Designing a nanobody against thiol peroxidase

The target is thiol peroxidase from the Terrabacteria group: MSERTVAFRDTQLRVLGDALQPGDKAPEVELATGFLTKSKLLADTAGKIRLVSVVPSIDTSVCDAQTRRMNQEAANLGERVVVVTVSVDLPMAQKRWCGAAGVEHVLMLSDYLNLDFGKAYGTAVPDLGAEQRSIFVIDADDVIRYVEYVPGIGQHPNYDAALAAVRALL

The starting nanobody, numbered sequentially like the target: QVQLVESGGGLVQAGGSLRLSCVVSGSISNVNSMGWYRQAPGKQRELVAAIYKNGRTYYVDSVKGRFTISKDNAKKTVYLQMNSLKPEDTADYFCNLIRLDSDILIVWGQGTQVTVSS

A model of the two together, with the target as the first chain:
């Protein structure tokens, strides 16, 4: 497929893999929840609509804001929706961040081991060892219904479009 | 204030080995990754290997099994061990350092030339 990139300041960084599109079957991946614990993105959320929020690092201001916004929205989307944040931060770093931020409504999953999510979802940025900022909406049948690959690492996603896609499935 | 100085390049016969070093001066707080890149004449700079803050590494396919990236935090140094060198590995090799936070920063070294004779 064609070369994909994401803007990082004045540089275009390569993004590995093919972009997913609405209508694609969502790939199954295992993501870390702790040192020795893992969760399957699809099997462990079976029957739910998944709003998957992908951030490069929870320590940056945009990633912090994205995750807090998703946590706020998760409280209002009801039990048919699970809101997931994926980052390459260690699970312990994610847990410390959640505790300090008071974030309780988002499932934090870590891609730190092998970038398996990044490879499967076309978000891997090898220069950073991190994910391109992105949002995926996956319906209860494991079909991608909305995708945004944010063109710049420091740019916010289109929250309203992502949430509209979730609500259309309710 | 962060500076990177590469060393260890040179001329080597195909099949030989070289070890590149990249010494960091200045603050290394919040470093996300350090990487080795190469640029052959007339080509774009390409990522060769990276090491991330969590210890995970990346290698471009053409060097897997031949090159090893490592770091020594006490010396603020990142190494690239290059074994089984091929003429197509001939390039200027550059070290970089990336911080991924509110003060997004990419710092490049000046480069060191590696020439692999056939």
């Amino acid at each position: 497929m064609s070369e994909r990139t994401v803007a990082f300041r004045d540089t275009q960084l390569r993004v590995l893999g093919d972009a997913l599109q609405p209508g694609d079957k969502a790939p199954e991946v295992e993501l870390a929840t702790g040192f020795l614990t893992k969760s399957k993105l699809l099997a462990d959320t079976a029957g739910k609509i998944r709003l998957v929020s992908v951030v490069p690092s929870i320590d940056t201001s945009v990633c912090d804001a994205q995750t807090r916004r998703m946590n706020q929205e998760a409280a209002n989307l009801g039990e048919r929706v699970v809101v997931v944040t994926v980052s390459v931060d260690l699970p312990m770093a994610q847990k410390r961040w959640c505790g300090a931020a008071g974030v309780e409504h988002v499932l934090m999953l870590s891609d730190y081991l092998n970038l398996d999510f990044g490879k499967a979802y076309g978000t891997a940025v090898p220069d950073l060892g991190a994910e391109q900022r992105s949002i995926f909406v996956i319906d209860a049948d494991d079909v991608i219904r909305y995708v945004e690959y944010v063109p710049g690492i420091g740019q916010h996603p289109n929250y309203d479009a992502a949430l509209a896609a979730v609500r259309a499935l309710l | 204030q962060v500076q990177l100085v590469e060393s260890g390049g040179g001329l080597v016969q195909a099949g030989g080995s070289l070890r590149l070093s990249c010494v960091v001066s200045g603050s290394i707080s919040n470093v996300n990754s350090m990487g080795w890149y190469r640029q052959a004449p007339g080509k774009q700079r390409e990522l060769v290997a990276a090491i991330y803050k969590n210890g995970r590494t990346y290698y471009v396919d053409s060097v897997k099994g031949r090159f090893t990236i490592s770091k020594d935090n006490a010396k603020k140094t990142v190494y690239l061990q290059m074994n089984s060198l091929k003429p197509e590995d001939t390039a200027d090799y550059f070290c970089n350092l990336i911080r991924l936070d509110s003060d997004i920063l990419i710092v490049w070294g000046q480069g060191t030339q590696v020439t692999v004779s056939s």

All structures and binding outcomes here are computer predictions, not measurements.

1. The first design makes the replacements N54D and R56H in the binder's CDR2. Asn54 only grazes the target's Val88 and Tyr112, while Arg56 hydrogen-bonds to the backbone of target Tyr112 and Gly129. Taken as a pair, the replacements appear to disfavor predicted binding strongly. The variant has no reliable placement on the target. Histidine is shorter than arginine and mostly uncharged, so it may fail to reach those backbone groups, though the new aspartate could also be responsible. The starting sequence remains the working design.

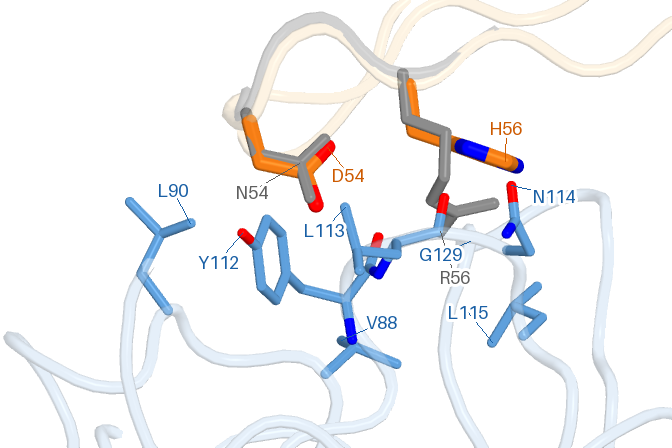
R56H and N54D overlaid on the earlier pose near target Val88, Tyr112 and Gly129, with old side chains gray, new ones orange and target residues blue. The close-ups each come from a single predicted structure, whose polar contacts are dashed; the text goes by what most predictions agree on, which may be fewer bonds.

2. Y52H and Y58L replace two CDR2 tyrosines. Tyr52 hydrogen-bonds to the backbone of target Pro126 and lies against Leu128 and Gly129, while Tyr58 rests on the same proline. On the matter of these replacements, predicted binding suffers badly, and no dependable pose emerges. Both new side chains are smaller, so they probably cover this target loop less well. Neither is kept.

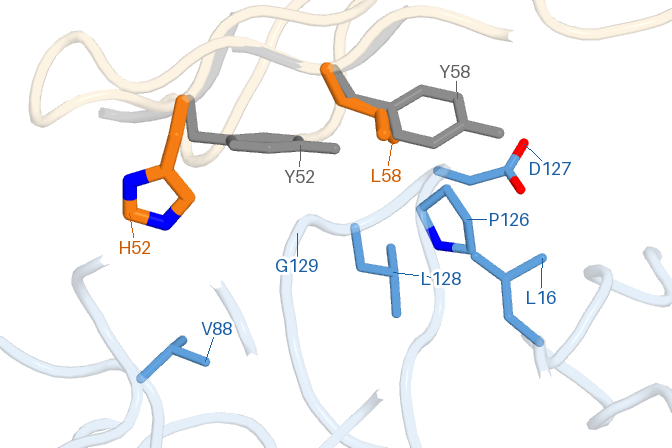
Y52H and Y58L overlaid on the earlier pose beside target Pro126, Leu128 and Gly129.

3. I98R and I106L alter CDR3, where both isoleucines touch the target's Phe8 and Ile98 also meets its Leu128. The modelled interaction between the target and this variant suffers greatly, leaving its position uncertain. A charged arginine plausibly fits poorly between hydrophobic side chains, although the leucine's different branching may matter too. The working design stands.

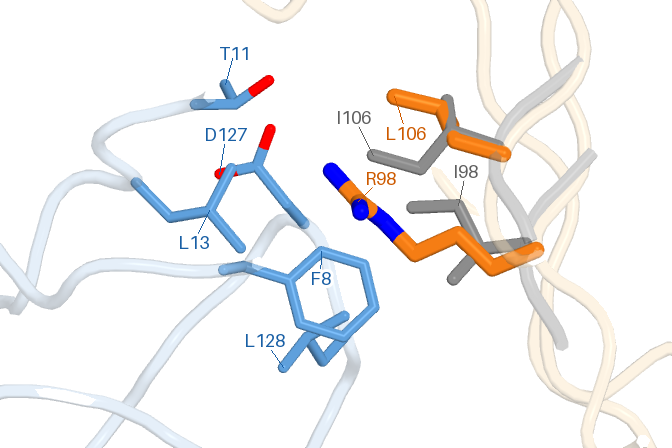
I98R and I106L overlaid on the earlier pose near target Phe8 and Leu128.

4. N32Y in CDR1 accompanies R56K in CDR2. Asn32 hydrogen-bonds to the backbone of target Leu128, and Arg56 to that of Tyr112 and Gly129. Taken together, the replacements appear highly unfavorable for predicted binding, and the complex cannot be modelled with confidence. Tyrosine may be too bulky for the asparagine's place, and lysine keeps arginine's charge without its broad, hydrogen-bonding guanidinium group. Both are dropped.

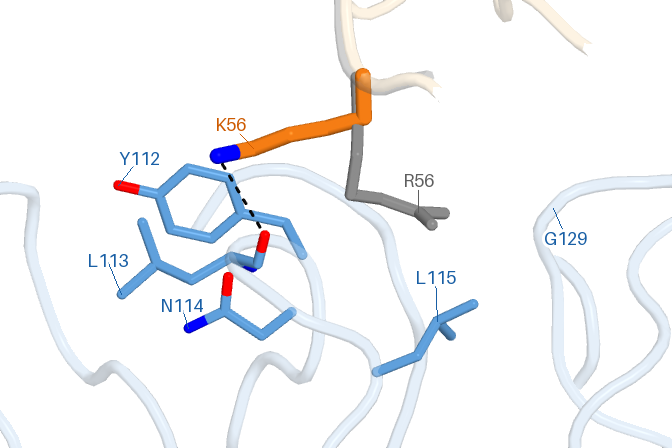
R56K beside the target's Tyr112 to Leu115 stretch and Gly129.

5. Y52H returns, now with L100G in CDR3. Tyr52 lies along the target's Pro126 to Gly129 loop, and Leu100 contacts target Phe8. With these replacements, computed binding falls sharply and no trustworthy pose is found. Glycine removes a hydrophobic side chain and loosens the backbone, while histidine has less reach than tyrosine. Either could explain the loss, and neither is carried forward.

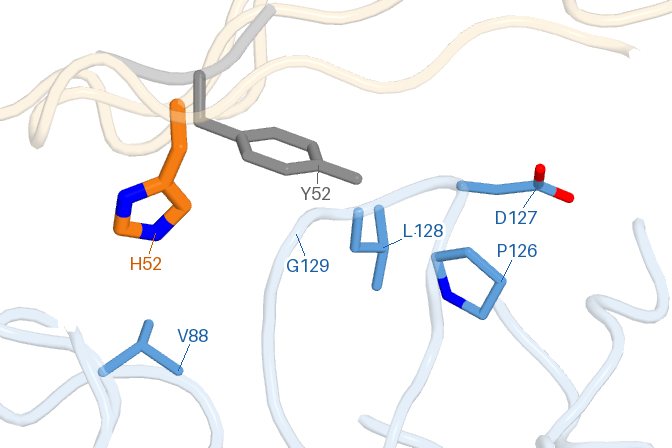
Y52H next to target Pro126, Asp127, Leu128 and Gly129.

6. N54S and Y58E both fall in CDR2. Asn54 sits at the fringe of target Val88 and Tyr112, and Tyr58 covers target Pro126. The predicted interaction between the target and this variant is much weaker, with no settled binding position. Glutamate puts a charge where an aromatic face met the proline, which seems likelier to matter than shortening a marginal asparagine. The working design is unchanged.

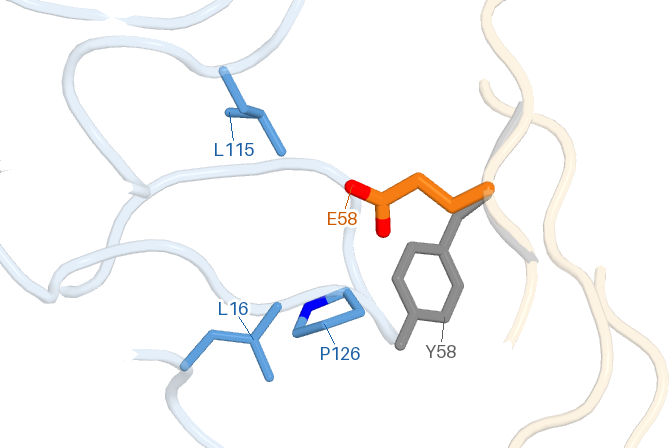
Y58E overlaid on the earlier pose near target Leu16, Leu115 and Pro126.

7. Y52T in CDR2 is combined with I106L in CDR3. Tyr52 bonds to the backbone of target Pro126 and leans on Leu128 and Gly129, while Ile106 touches target Phe8. Taken jointly, the replacements appear to disfavor modelled binding heavily, and the pose is unreliable. Threonine has a hydroxyl, but presumably holds it too close to the binder's backbone to stand in for tyrosine's. The leucine's share is unknown, and both are discarded.

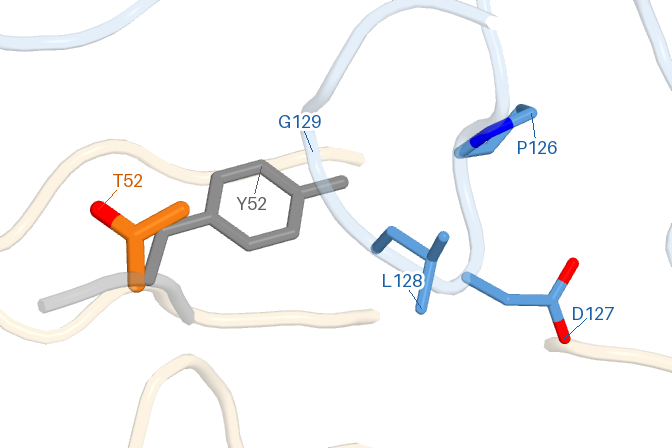
Y52T overlaid on the earlier pose beside the target's Pro126 to Gly129 loop.

8. Y58M and L100M put methionine in CDR2 and CDR3, where Tyr58 meets target Pro126 and Leu100 meets target Phe8. On the matter of this pair, predicted binding suffers severely, and the variant finds no convincing placement. Methionine is hydrophobic but flexible and unbranched, so these contacts may depend on shape as well as oiliness. The working design stays.

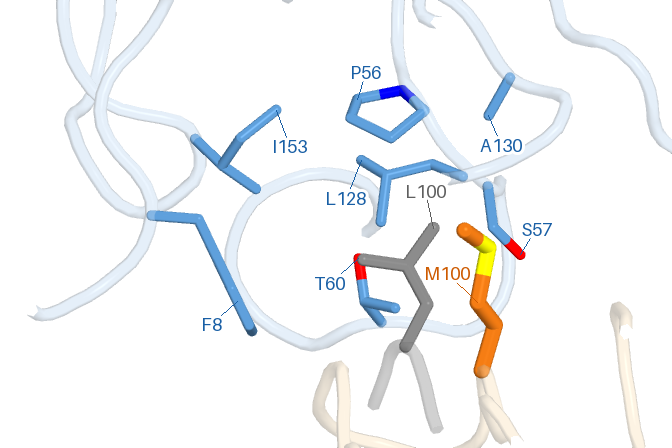
L100M among target Phe8, Ser57, Thr60 and Leu128.

9. S33Y in CDR1 is paired with I106L in CDR3. Ser33 hydrogen-bonds to the backbone of target Asp127, and Ile106 lies against target Phe8. The computed interaction with this variant deteriorates greatly, giving no credible pose. Tyrosine probably crowds a spot where serine fits closely. I106L has now appeared in three unfavorable designs, but never alone, so its own effect is unresolved. Neither replacement is retained.

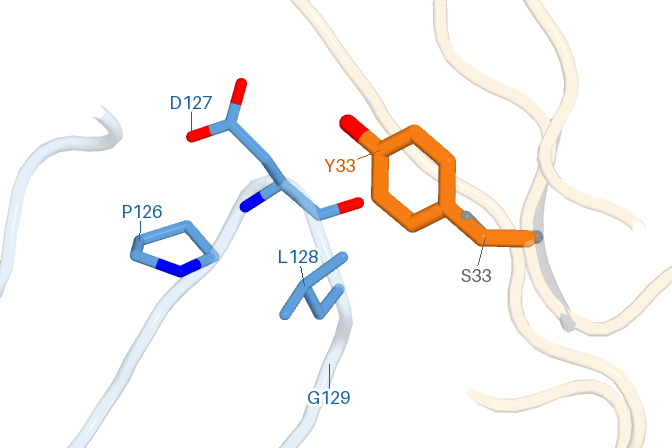
S33Y overlaid on the earlier pose near target Asp127 and Leu128.

10. N54V and I98G change CDR2 and CDR3. Asn54 brushes target Val88 and Tyr112, while Ile98 contacts target Phe8 and Leu128. Taken together, they appear to disfavor predicted binding. Val54 settles against target Leu90 and Tyr112, but Gly98 makes no lasting contact. Binder Leu100 leaves Phe8 and bonds through its backbone to target Ser57, and Tyr52 loses target Leu128. Arg56 gains target Asn114 but loses its bond to Gly129. Removing the isoleucine probably unsettles the surrounding packing, and the variant is set aside.

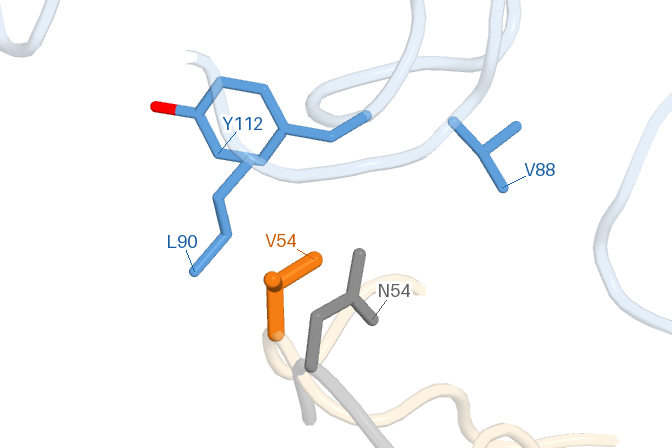
N54V beside target Val88, Leu90 and Tyr112.

11. N32Q lengthens a CDR1 side chain and I104V shortens one in CDR3. Asn32 bonds to the backbone of target Leu128. Ile104 touches target Phe8 and Arg9, and its backbone hydrogen-bonds to that arginine. On the matter of these replacements, predicted binding improves. Gln32 keeps the hydrogen bond and also packs against Leu128, whereas Val104 has no persistent contact in this model. Glutamine's extra methylene is a plausible source of the gain, though it is not tested separately. This becomes the working design.

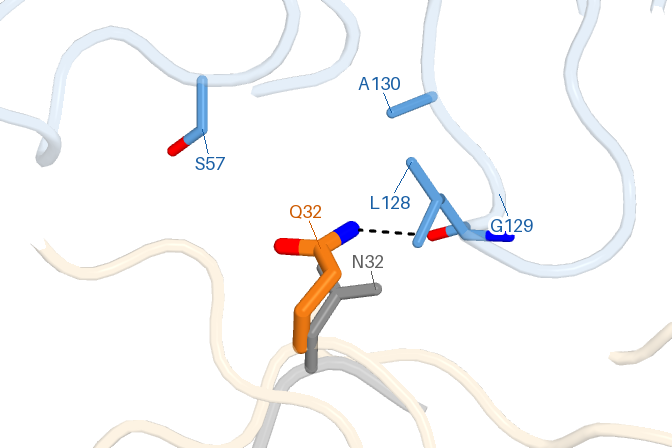
N32Q near target Ser57, Leu128, Gly129 and Ala130.

12. S33H in CDR1 comes with R99T in CDR3. Ser33 bonds to the backbone of target Asp127, and Arg99 scarcely reaches target Phe8. The modelled interaction between the target and this variant suffers greatly. Yet His33 keeps the bond and adds packing on Asp127, Thr99 remains marginal, and binder Ile106 gains target Arg9. These contacts do not explain the loss, although, as with S33Y, a ring at position 33 may be too large. Both are dropped.

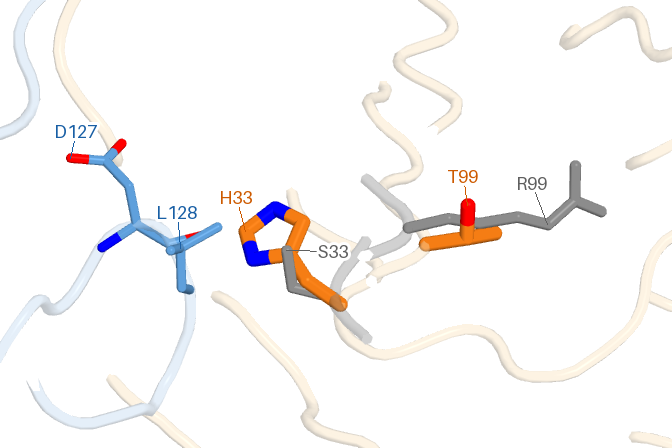
S33H and R99T, shown with target Asp127 and Leu128.

13. N54Q in CDR2 accompanies L105A in CDR3. In the working design, Asn54 hydrogen-bonds to the backbone of target Val88, and Leu105 just skims target Arg9. Taken as a pair, the replacements appear to favor predicted binding. Gln54 trades the hydrogen bond for packing on Val88, Ala105 rests against target Phe8 and Arg9, and binder Arg56 gains target Asn114. A closer fit at either site could account for the improvement. Both join the working design.

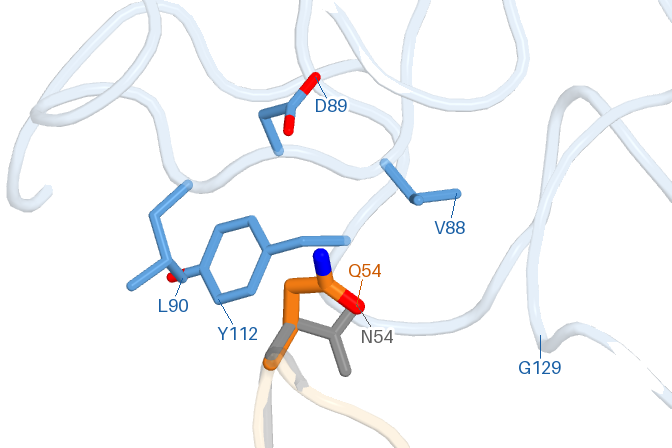
N54Q near target Val88, Leu90 and Tyr112.

14. Y58M in CDR2 is tried with S102T in CDR3. Tyr58 covers target Pro126, and the backbone of Ser102 bonds to target Arg9. With these replacements, computed binding suffers. Thr102 preserves the backbone bond and binder Gln54 gains one to the backbone of target Val88, but Met58 hardly reaches the proline. Losing the ring against Pro126 is the likeliest cause, and the working design stands.

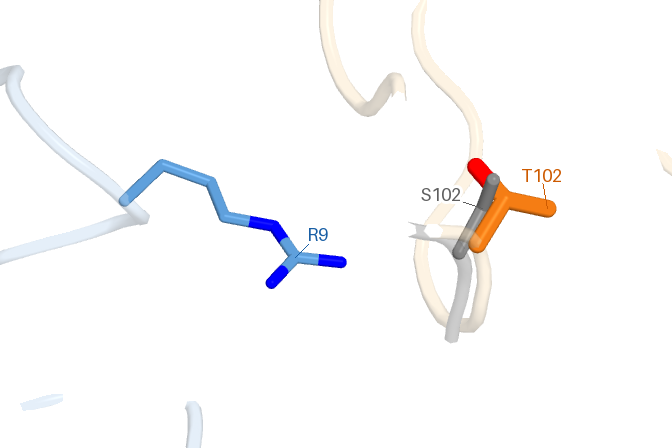
S102T beside target Arg9.

15. Y58K and R99F change CDR2 and CDR3, where Tyr58 lies on target Pro126 and Arg99 only grazes target Phe8. The predicted interaction between the target and this variant suffers heavily, and no reliable pose remains. Lysine offers the proline no flat face and may bring positive charge near target Arg14. The phenylalanine's effect cannot be separated from this, and neither is kept.

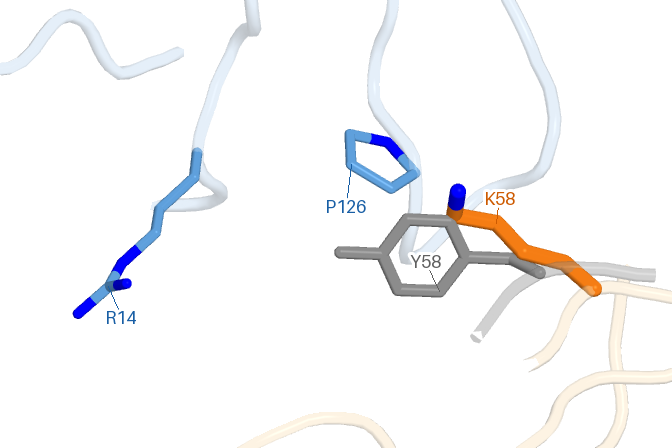
Y58K near target Arg14 and Pro126.

16. Q54H and Y58W both lie in CDR2, where Gln54 contacts target Val88 and Tyr58 contacts target Pro126. Taken together, they appear roughly neutral for predicted binding. His54 shifts to target Leu90 and Trp58 stays on the proline, while binder Lys53 loses a salt bridge to target Asp59. Unlike leucine, glutamate, methionine and lysine, tryptophan preserves an aromatic face at position 58, which may be why it is tolerated. With no clear gain, the working design is unchanged.

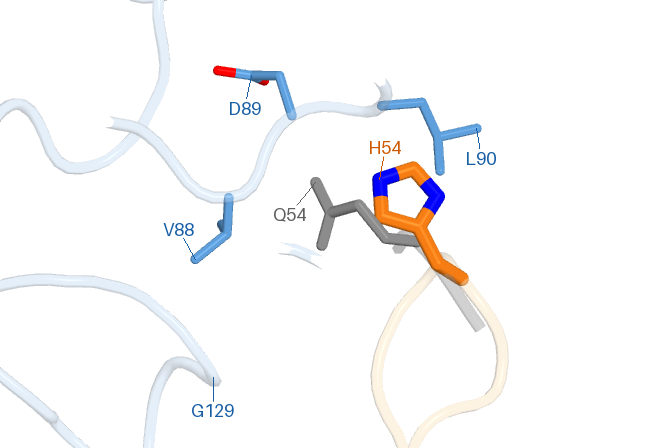
Q54H near target Val88, Asp89 and Leu90.

17. R99W and A105R both alter CDR3. Arg99 makes only glancing contact with target Phe8, while Ala105 lies against target Phe8 and Arg9. On the matter of this pair, predicted binding improves. Both new residues touch the target only lightly, but contacts shift elsewhere. Binder Gln32 gains a bond to the backbone of target Gly129, Arg56 packs against target Leu113, and the Leu100 backbone bonds to target Ser57. Binder Leu100 and Asp101 leave target Thr60, and Ser102 loses its bond to target Arg9. The benefit may be indirect, through a reseating of CDR3. Both replacements enter the working design.

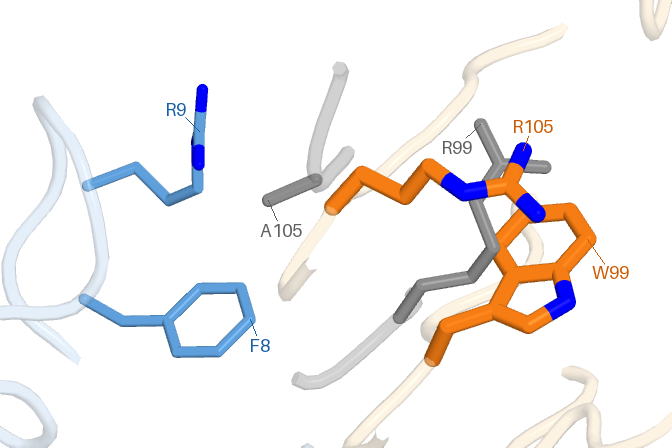
A105R and R99W, shown with target Phe8 and Arg9.

18. R56K in CDR2 and R105K in CDR3 each exchange arginine for lysine. Arg56 bonds to the backbone of target Tyr112 and Gly129 and lies along Leu113, Asn114 and Leu115, whereas Arg105 merely brushes target Phe8 and Arg9. The modelled interaction between the target and this variant suffers. Lys56 packs and bonds only at Leu113, and Lys105 stays peripheral. Position 56 probably needs the guanidinium group to bridge the target's loops, so charge alone seems insufficient. Neither is kept.

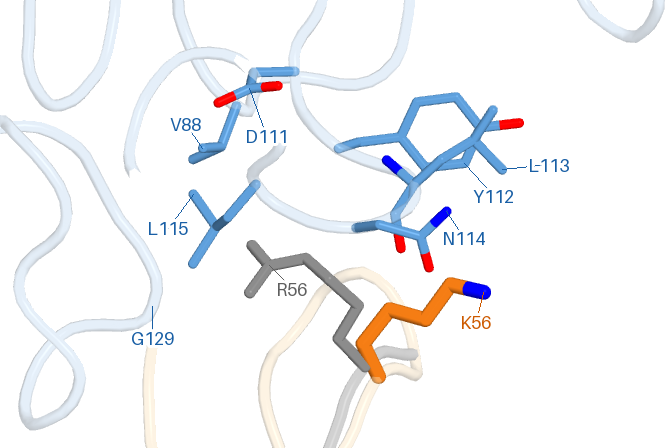
R56K beside target Tyr112, Leu113, Asn114, Leu115 and Gly129.

The best design overall is design 17, which carries N32Q, N54Q, R99W, I104V and A105R. It has a confidently modelled interface and is predicted to bind far better than the start.

Its sequence is: QVQLVESGGGLVQAGGSLRLSCVVSGSISNVQSMGWYRQAPGKQRELVAAIYKQGRTYYVDSVKGRFTISKDNAKKTVYLQMNSLKPEDTADYFCNLIWLDSDVRIVWGQGTQVTVSS

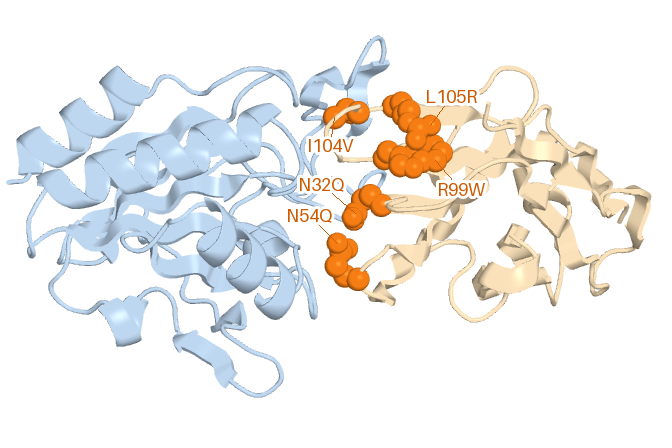
The whole final complex, with the target pale blue, the binder pale orange and side chains that differ from the start as orange spheres.

Because replacements always come in pairs, the preferences at single positions are inferences. The predictions favor a binder that grips the target's Pro126 to Gly129 loop, largely through its backbone. That calls for glutamine's long amide at binder position 32, a small serine at 33 and tyrosine at 52. Binder framework residues complete the grip, with Tyr37 bonding to Asp127 and Leu47 packing on Pro126 and Asp127. Position 58 favors an aromatic ring over Pro126. Tryptophan appears tolerated there, and in the final model tyrosine also bonds to target Arg14.

On the neighboring loops, the predictions favor arginine at binder position 56, linking the target's Tyr112 to Leu115 stretch with Gly129. Position 54 seems more permissive, with glutamine resting against target Val88, Leu90 and Tyr112. Target Phe8, on a strand, draws branched hydrophobic side chains from binder Ile98, Leu100, Val104 and Ile106. In the final model, the backbones of Leu100 and Val104 also bond to target Ser57 and Arg9, respectively. Binder Trp99 and Arg105 are favored as a pair, despite little direct contact.

The predictions argue against rings at binder positions 32 and 33, smaller residues at 52, lysine or histidine at 56, nonaromatic residues at 58, and glycine or charge within the hydrophobic cluster around target Phe8.